Q: The target is a DUF192 domain-containing protein: MMKTSFLFGLFLLLAGCQTTPHQVSINEVTFQVSLAEDDNSRAMGLMYKKSLPPDAGMLFIFPDSRPRAFWMKNTLIPLDILYFNHNKILVSIQADVPPCRNTTSRCPNYPSEKPAQYVLEINAGLADKYGFKVGDELILDLKK

The starting antibody Fv is: VH: QVQLQQSGAELVKPGASVKLSCKASGYNFIAHPMNWVRQRPEQGLEWIGWIFPLVGETQYNEKFKGKATLTTDTSSSTAYMQLSRLTSEDSAVYFCAREDEDFVDDYWGQGTLVTVSA VL: DIVMTQSPATLSVTPGDRVSLSCRASQSIGISVHWYQQKSHESPRLLIKYASFLQSGIPSRFSGSGSGSDFTLSINSVEPEDVGVYYCQNNYFDEITFGAGTKLELK

The two are predicted to dock like this:
Amino acid sequence: MMKTSFLFGLFLLLAGCQTTPHQVSINEVTFQVSLAEDDNSRAMGLMYKKSLPPDAGMLFIFPDSRPRAFWMKNTLIPLDILYFNHNKILVSIQADVPPCRNTTSRCPNYPSEKPAQYVLEINAGLADKYGFKVGDELILDLKK
Amino acid sequence: QVQLQQSGAELVKPGASVKLSCKASGYNFIAHPMNWVRQRPEQGLEWIGWIFPLVGETQYNEKFKGKATLTTDTSSSTAYMQLSRLTSEDSAVYFCAREDEDFVDDYWGQGTLVTVSA
Amino acid sequence: DIVMTQSPATLSVTPGDRVSLSCRASQSIGISVHWYQQKSHESPRLLIKYASFLQSGIPSRFSGSGSGSDFTLSINSVEPEDVGVYYCQNNYFDEITFGAGTKLELK
């Protein structure tokens, strides 16, 4: 039955067509996240992304807990950067970090100030909107 | 293990150019900015500039704009610095240093001595 | 530009001494200061990043402290192999600058 479909050609329009990505939660607020778990993906981050859905983000996973620093090089949207220690406790927030499109000067660094192992990037303003604060726990629900 | 192997000493005449190399191994070359630093005899460290191989972008200390040119060859994991219009004030040791993921220079090359002599 | 001022310029010590090296930034830079050691005829070596975090493989007699604009590198019992020049480096925001260095030498 191709109607099923008012079809499409393949167009089958798939309900829920995106498989559920990895998820994280803070204070029962859930984000759908892509993962950055190796040097390449962590270095690329959200570079060149023109938008990020309100419930989406990127989770950076490091092999150990150390002081971190992030920048917004070639990041086109403003972000909140949330740093979590090895126990998945929020230790530092860099809120409302502006885009940086510098090509001939260095983009600013935004350090964690405390050791961190997990870093969550989400749209700017959401940490304030949801009242995230130092001490809040990151809950991971990662697929596979 | 991270290693940065720099090219050998250079003896050059005033007005000439030289191209120094820094071959990286033991890490993902494109994911880490590479800094270049000058140290003149009996003097401190001067930051020259850096290059981020992932996107090929550079930044220079204003003192070195027009003097230094940074490039990379990602297929050989090698960073280069060309120094042009050399004078005796450019005689120094030149270091490459890679940044870790937190933008701190955790590994340094052994340095390349450049001597500018008539 | 952010100026990093190191003092003293030279420090003469006896092995076993406890020493402190000062680095002052011309503005608040949070914890964005890093310490390097350069022994004679060697490359610089990272000791401490972000004011107080000891790099792996560096002896525990080295420590760092401070935030804002005043930073200290401490060696709690100097050993002969600690002779060299110590540099602080700022990478606050979009800048990279070094201090002039403190030379540590034996009496």

How does it sit on the target?

A: Every structure and effect on binding here comes from computation, not experiment. Numbering is sequential along each chain; binder residues carry VH or VL, and the rest are the target's.

VH Phe103 lies against Ala69, Phe70, Trp71 and Asn109, with VH Trp50 and VH Phe52 also on Trp71. VH Leu54 meets the helix at Ala43 and Met44, while VL aromatics cover Pro67, Pro108 and Pro115. Acidic VH residues pair with Arg42, Arg68, Lys73 and Arg106. This design is the first baseline.

Q: VH Val55 grazes Met47, Tyr48, Lys73 and Asn74, and VH Glu57 pairs with Lys73. How do VH V55R and VH E57F affect the favourability of binding?

A: It is predicted to drop sharply. No reliable pose emerges, but losing a salt bridge while adding positive charge near Lys73 is a plausible cause.

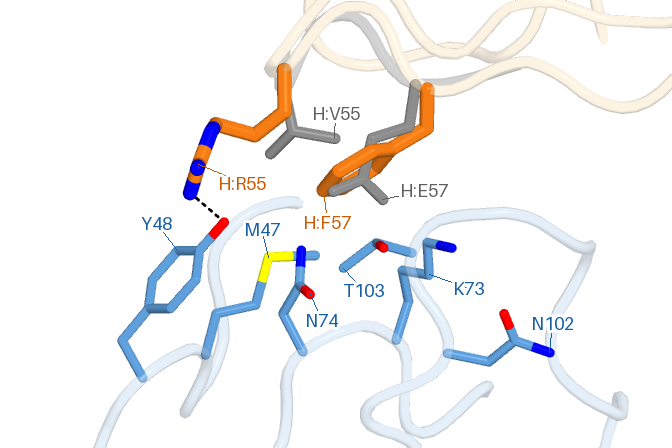
VH V55R and VH E57F near Met47, Lys73 and Asn74, with old side chains gray, new ones orange and target residues blue. Only one of the repeated predictions is pictured each time, with dashes for its possible hydrogen bonds; a bond that most other predictions lack is treated as absent in the text.

Q: VH Phe103 sits against Phe70 and Trp71, and VL Tyr50 on Pro67. Should VH F103L with VL Y50E go into affinity maturation?

A: No; the pair seems to undermine predicted binding severely. The Fv cannot be placed confidently, perhaps because two broad aromatic surfaces are gone.

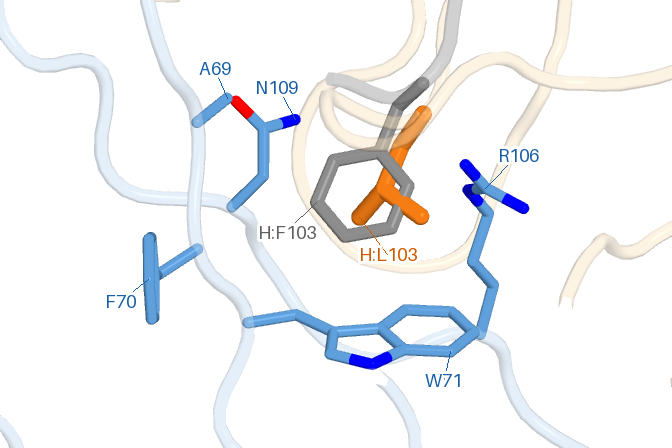
VH F103L beside Ala69, Phe70, Trp71 and Asn109.

Q: VH Glu101 pairs with Arg42 and touches Phe62, but lies near acidic Asp39. VL Phe93 contacts Pro108, Asn109 and Tyr110. Can VH E101H with VL F93Y out-bind the baseline?

A: Yes, it is predicted to, and it becomes the baseline. VH His101 rests on Asp39, VL Tyr93 on Arg106 and Pro108, and VH Glu57 gains a hydrogen bond to Asn74. Relieving repulsion from Asp39 may outweigh the lost salt bridge, though either substitution could be responsible.

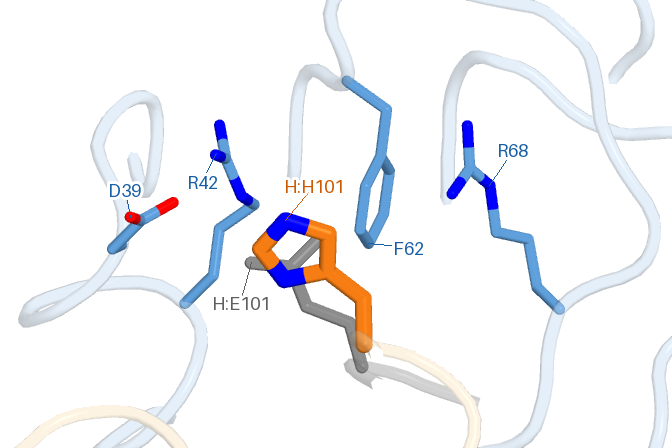
VH E101H beside Asp39, Arg42 and Phe62.

Q: VH Ala31 rests on Asp39, and VL Ser32 brushes Pro111. How would you classify VH A31Y with VL S32V?

A: Strongly affinity-reducing, by prediction. No dependable complex results; the larger side chains may lack room.

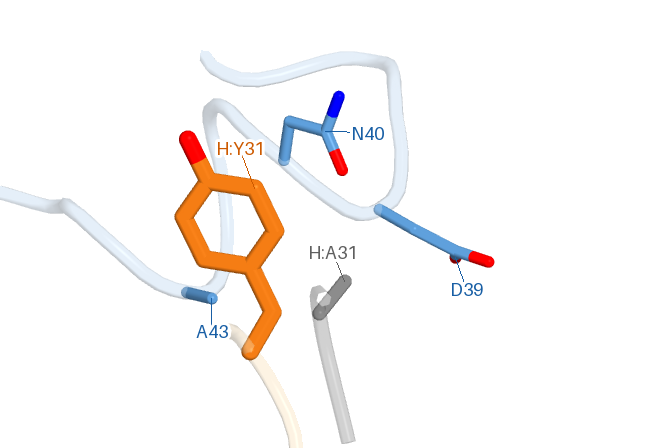
VH A31Y beside Asp39, Asn40 and Ala43.

Q: VH Asn28 touches Asp39 and hydrogen-bonds to Asn40, which VH Ile30 also contacts. Is the VH N28Y, VH I30Q mutant worse at binding than the baseline?

A: Yes, it is modelled as worse. VH Tyr28 leans on Asn40 without the hydrogen bond, and VH Gln30 finds no lasting contact, probably loosening the hold on the helix.

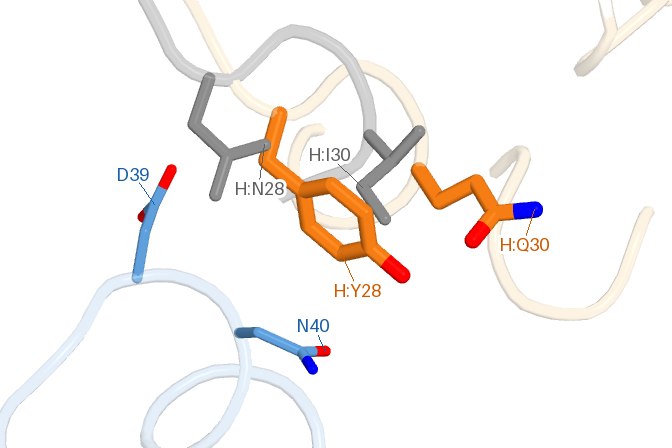
VH N28Y and VH I30Q beside Asp39 and Asn40.

Q: VH His101 touches Asp39, and VL Asn91 bonds through its backbone to Asn109. What do VH H101F and VL N91A do to the favourability of binding?

A: It is computed to rise, and both join the baseline. VH Phe101 nestles against Arg42, Ala43, Phe62 and Phe70, VL Ala91 keeps the backbone bond, and VH Glu57 pairs with Lys73. A nonpolar ring likely suits that partly aromatic patch, though its effect is not isolated.

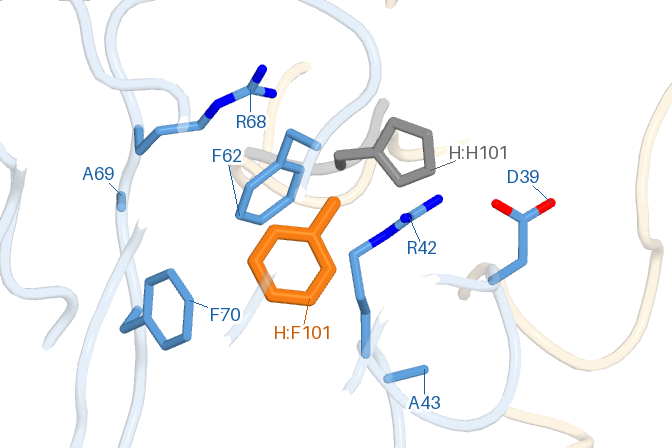
VH H101F among Asp39, Arg42, Phe62 and Phe70.

Q: VH Glu57 engages Lys73 and Asn74, while VL Ile31 touches Pro111 and Glu113. Do VH E57H and VL I31F belong in the maturation round?

A: No; they are expected to weaken binding. VH His57 touches only Thr103, and VL Phe31 only Glu113. Giving up the salt bridge and hydrogen bond probably contributes.

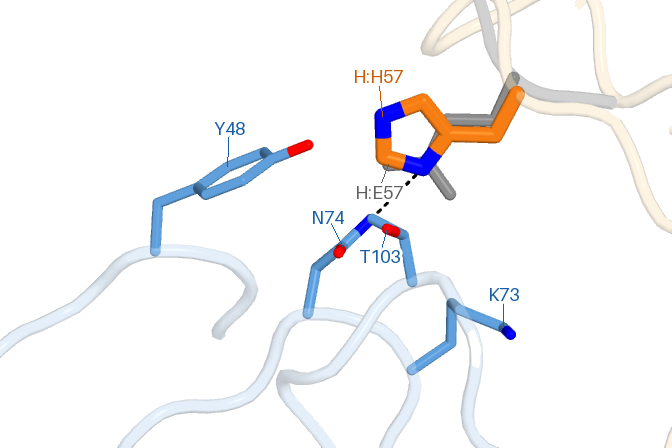
VH E57H near Lys73, Asn74 and Thr103.

Q: VH Ile30 meets Asn40, and VL Tyr50 now lies on Ala69 and Pro111. Can VH I30L with VL Y50K beat the baseline?

A: No, its predicted binding falls far short. The pose is uncertain, but a charged side chain may be a poor replacement for a ring on that nonpolar surface.

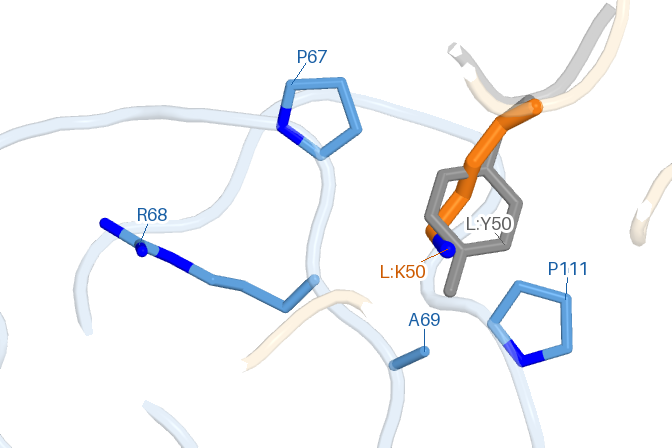
VL Y50K near Pro67, Arg68, Ala69 and Pro111.

Q: VH Val55 skims Met44, Met47, Tyr48 and Asn74. VL Tyr92 covers Pro108 and shares a backbone hydrogen bond with Asn109. Which class fits VH V55T with VL Y92E?

A: Affinity-reducing, by a large computed margin. VH Thr55 stays peripheral, VL Glu92 disengages, and VL Ala91 and VL Asp94 lose their backbone bonds to Asn109 and Cys107. The tyrosine may hold this whole loop in position.

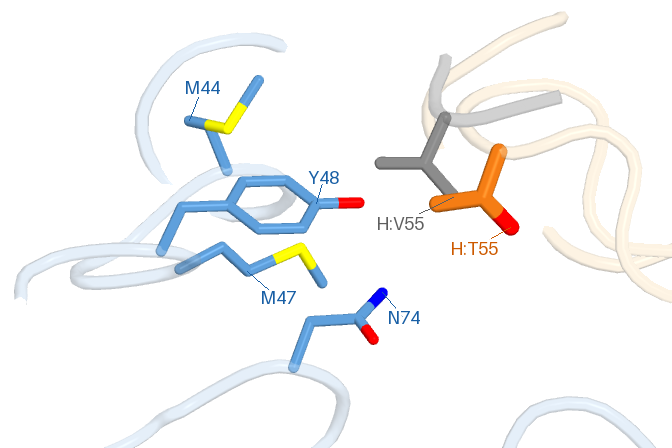
VH V55T near Met44, Met47, Tyr48 and Asn74.

Q: VH Phe52 lies on Trp71, and VL Tyr93 on Arg106 and Pro108. Does VH F52P with VL Y93D bind worse than the baseline?

A: Yes, far worse in the prediction. VH Pro52 makes no stable contact, and VL Asp93 keeps only Pro108, forming no salt bridge with Arg106. Lost aromatic packing is the likely cost.

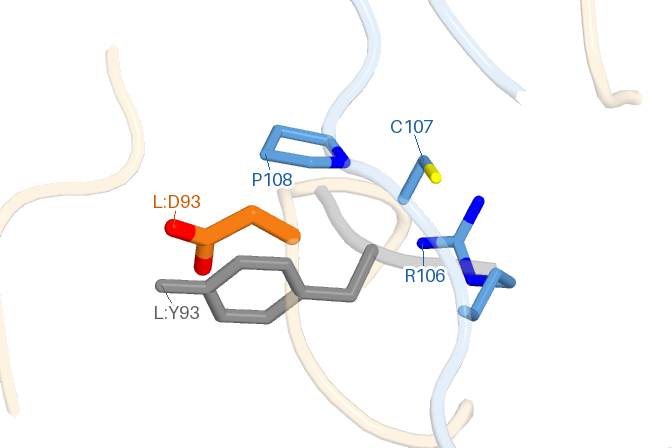
VL Y93D beside Arg106, Cys107 and Pro108.

Q: VH Asp102 pairs with Arg68 and bonds to the Ala69 backbone, while VL Phe53 spans Pro67 and Pro115. How does binding respond to VH D102E with VL F53V?

A: Its modelled favourability falls steeply. VH Glu102 keeps the salt bridge but not the hydrogen bond, VL Val53 misses Pro115, and VH Phe101 leaves Arg42, Phe62 and Phe70. That lost packing may explain the fall.

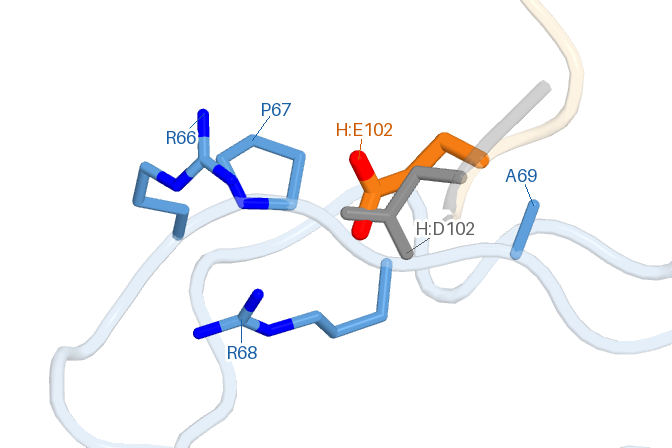
VH D102E beside Pro67, Arg68 and Ala69.

Q: VH Val55 lightly meets Met44 and Met47, and VL Tyr93 covers Arg106 and Pro108. Should VH V55Y with VL Y93W go forward?

A: No; predicted binding suffers greatly. VH Tyr55 reaches both methionines and bonds to the Ala43 backbone, but VH Leu54 loses Met44 and VL Trp93 lacks the Pro108 contact. The bigger rings may disturb the fit, though the contacts hardly explain so large a loss.

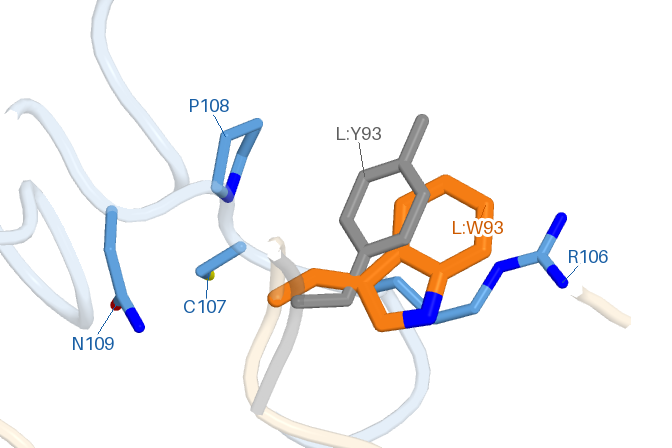
VL Y93W beside Arg106, Pro108 and Asn109.

Q: VH Leu54 rests on Ala43 and Met44, next to the loosely engaged VH Val55. Can VH L54I with VH V55I out-bind the baseline?

A: Yes, as modelled, and this mutant becomes the baseline. VH Ile54 adds Asn40, which VH Ile30 releases, and VH Ile55 settles on Met47 and Lys73. Modest aliphatic reshaping seems to fill the space better.

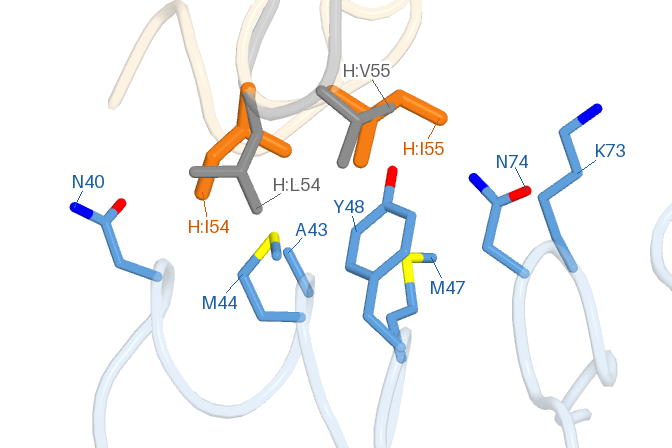
VH L54I and VH V55I near Asn40, Met44, Met47 and Lys73.

Q: VL Phe53 covers Pro67 and Pro115, and VL Tyr93 covers Arg106 and Pro108. How do you classify VL F53G with VL Y93N?

A: Affinity-reducing, according to the prediction. VL Gly53 loses contact, VL Asn93 scarcely reaches its partners, and VL Asp94 lets go of Trp71 and Cys107. These proline-bearing surfaces appear to prefer rings.

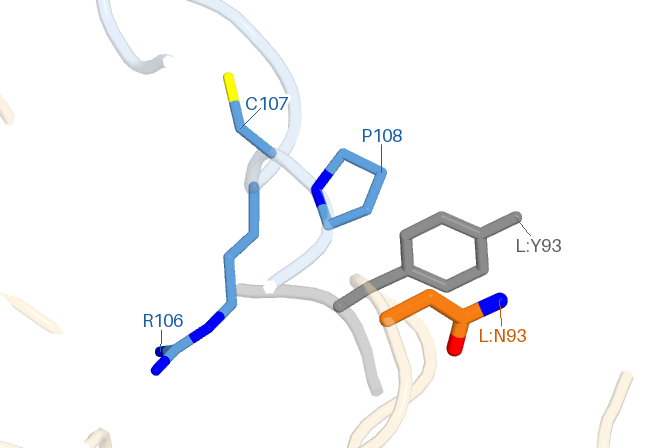
VL Y93N beside Arg106, Cys107 and Pro108.

Q: VH Ile55 contacts Met47 and Lys73, and VL Glu95 touches Arg106. Is VH I55L with VL E95F a weaker binder?

A: No, predicted binding is comparable, so the baseline stays. VH Leu55 meets Met44 and Met47, and VL Phe95 still touches Arg106, apparently trading like packing for like.

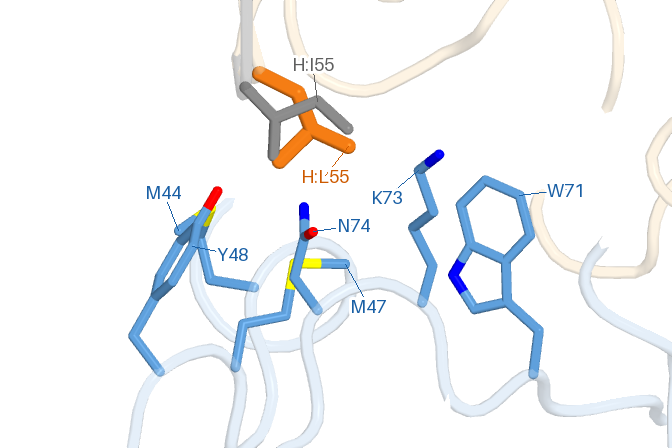
VH I55L near Met44, Met47 and Lys73.

Q: VH Asp102 holds Arg68 and Ala69, while framework VL Lys49 touches Pro67 near the like-charged Arg66. How do VH D102E and VL K49L affect the favourability of binding?

A: It is computed to be about the same, and neither is kept. VH Glu102 retains the salt bridge without the Ala69 bond, and VL Leu49 stays on Pro67. This hints that VL F53V drove the earlier loss alongside VH D102E, although removing repulsion could mask a cost here.

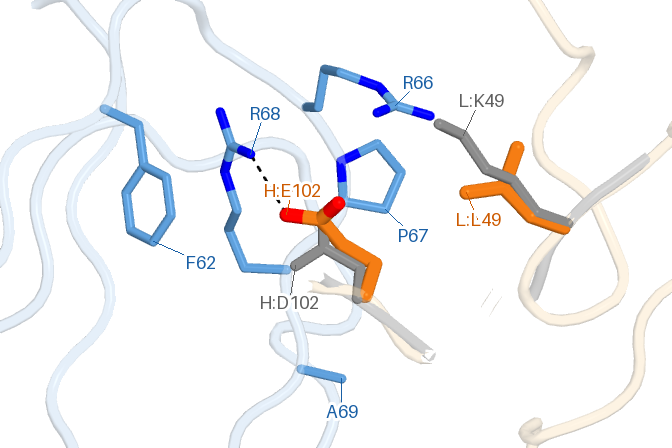
VH D102E and VL K49L near Arg66, Pro67, Arg68 and Ala69.

Q: VH Ala31 touches Asp39, and VH Phe103 meets Ala69, Phe70, Trp71 and Asn109. Should VH A31Y with VH F103Y enter maturation?

A: No; they are expected to undermine binding badly. No trustworthy pose remains to show why. Both mutants carrying VH A31Y behave this way, so VH F103Y is not necessarily to blame.

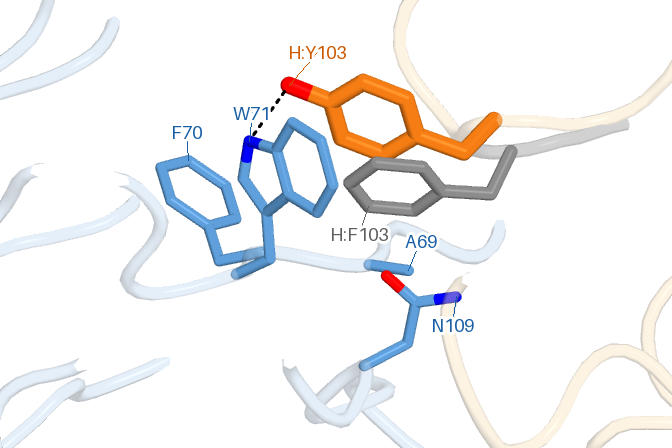
VH F103Y beside Ala69, Phe70, Trp71 and Asn109.

Q: Which design comes out best overall?

A: The one carrying VH L54I, VH V55I, VH E101F, VL N91A and VL F93Y. It has a confidently modelled interface and is predicted to bind far better than the start.

Its sequence is: VH: QVQLQQSGAELVKPGASVKLSCKASGYNFIAHPMNWVRQRPEQGLEWIGWIFPIIGETQYNEKFKGKATLTTDTSSSTAYMQLSRLTSEDSAVYFCAREDFDFVDDYWGQGTLVTVSA VL: DIVMTQSPATLSVTPGDRVSLSCRASQSIGISVHWYQQKSHESPRLLIKYASFLQSGIPSRFSGSGSGSDFTLSINSVEPEDVGVYYCQNAYYDEITFGAGTKLELK

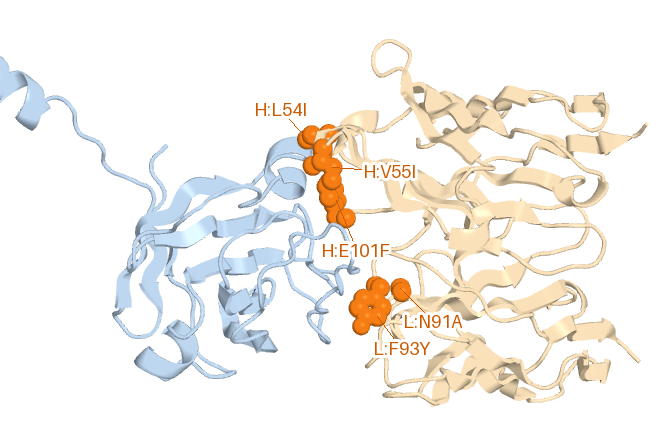
The final complex, with the target pale blue, the binder pale orange and side chains that differ from the start as orange spheres.

Q: What does this target want from a binder?

A: Substitutions come in pairs here, so single-position preferences are inferences. The predictions favour an aromatic core, with VH Phe101 on Arg42 and Phe62, and VH Trp50, VH Phe52 and VH Phe103 around Trp71. They favour rings at VL 50, 53, 92 and 93 against the target's prolines, and medium aliphatic side chains at VH 54 and 55 beside Met44 and Met47. Polar anchors complete the fit: VH Asn28 for Asn40, VH Glu57 for Lys73 and Asn74, an acid at VH 102 for Arg68, and VL backbone bonds to Cys107 and Asn109.

They disfavour trading those rings for small or charged residues, and probably also an acid at VH 101, tyrosine at VH 31, and very bulky or polar residues at VH 55.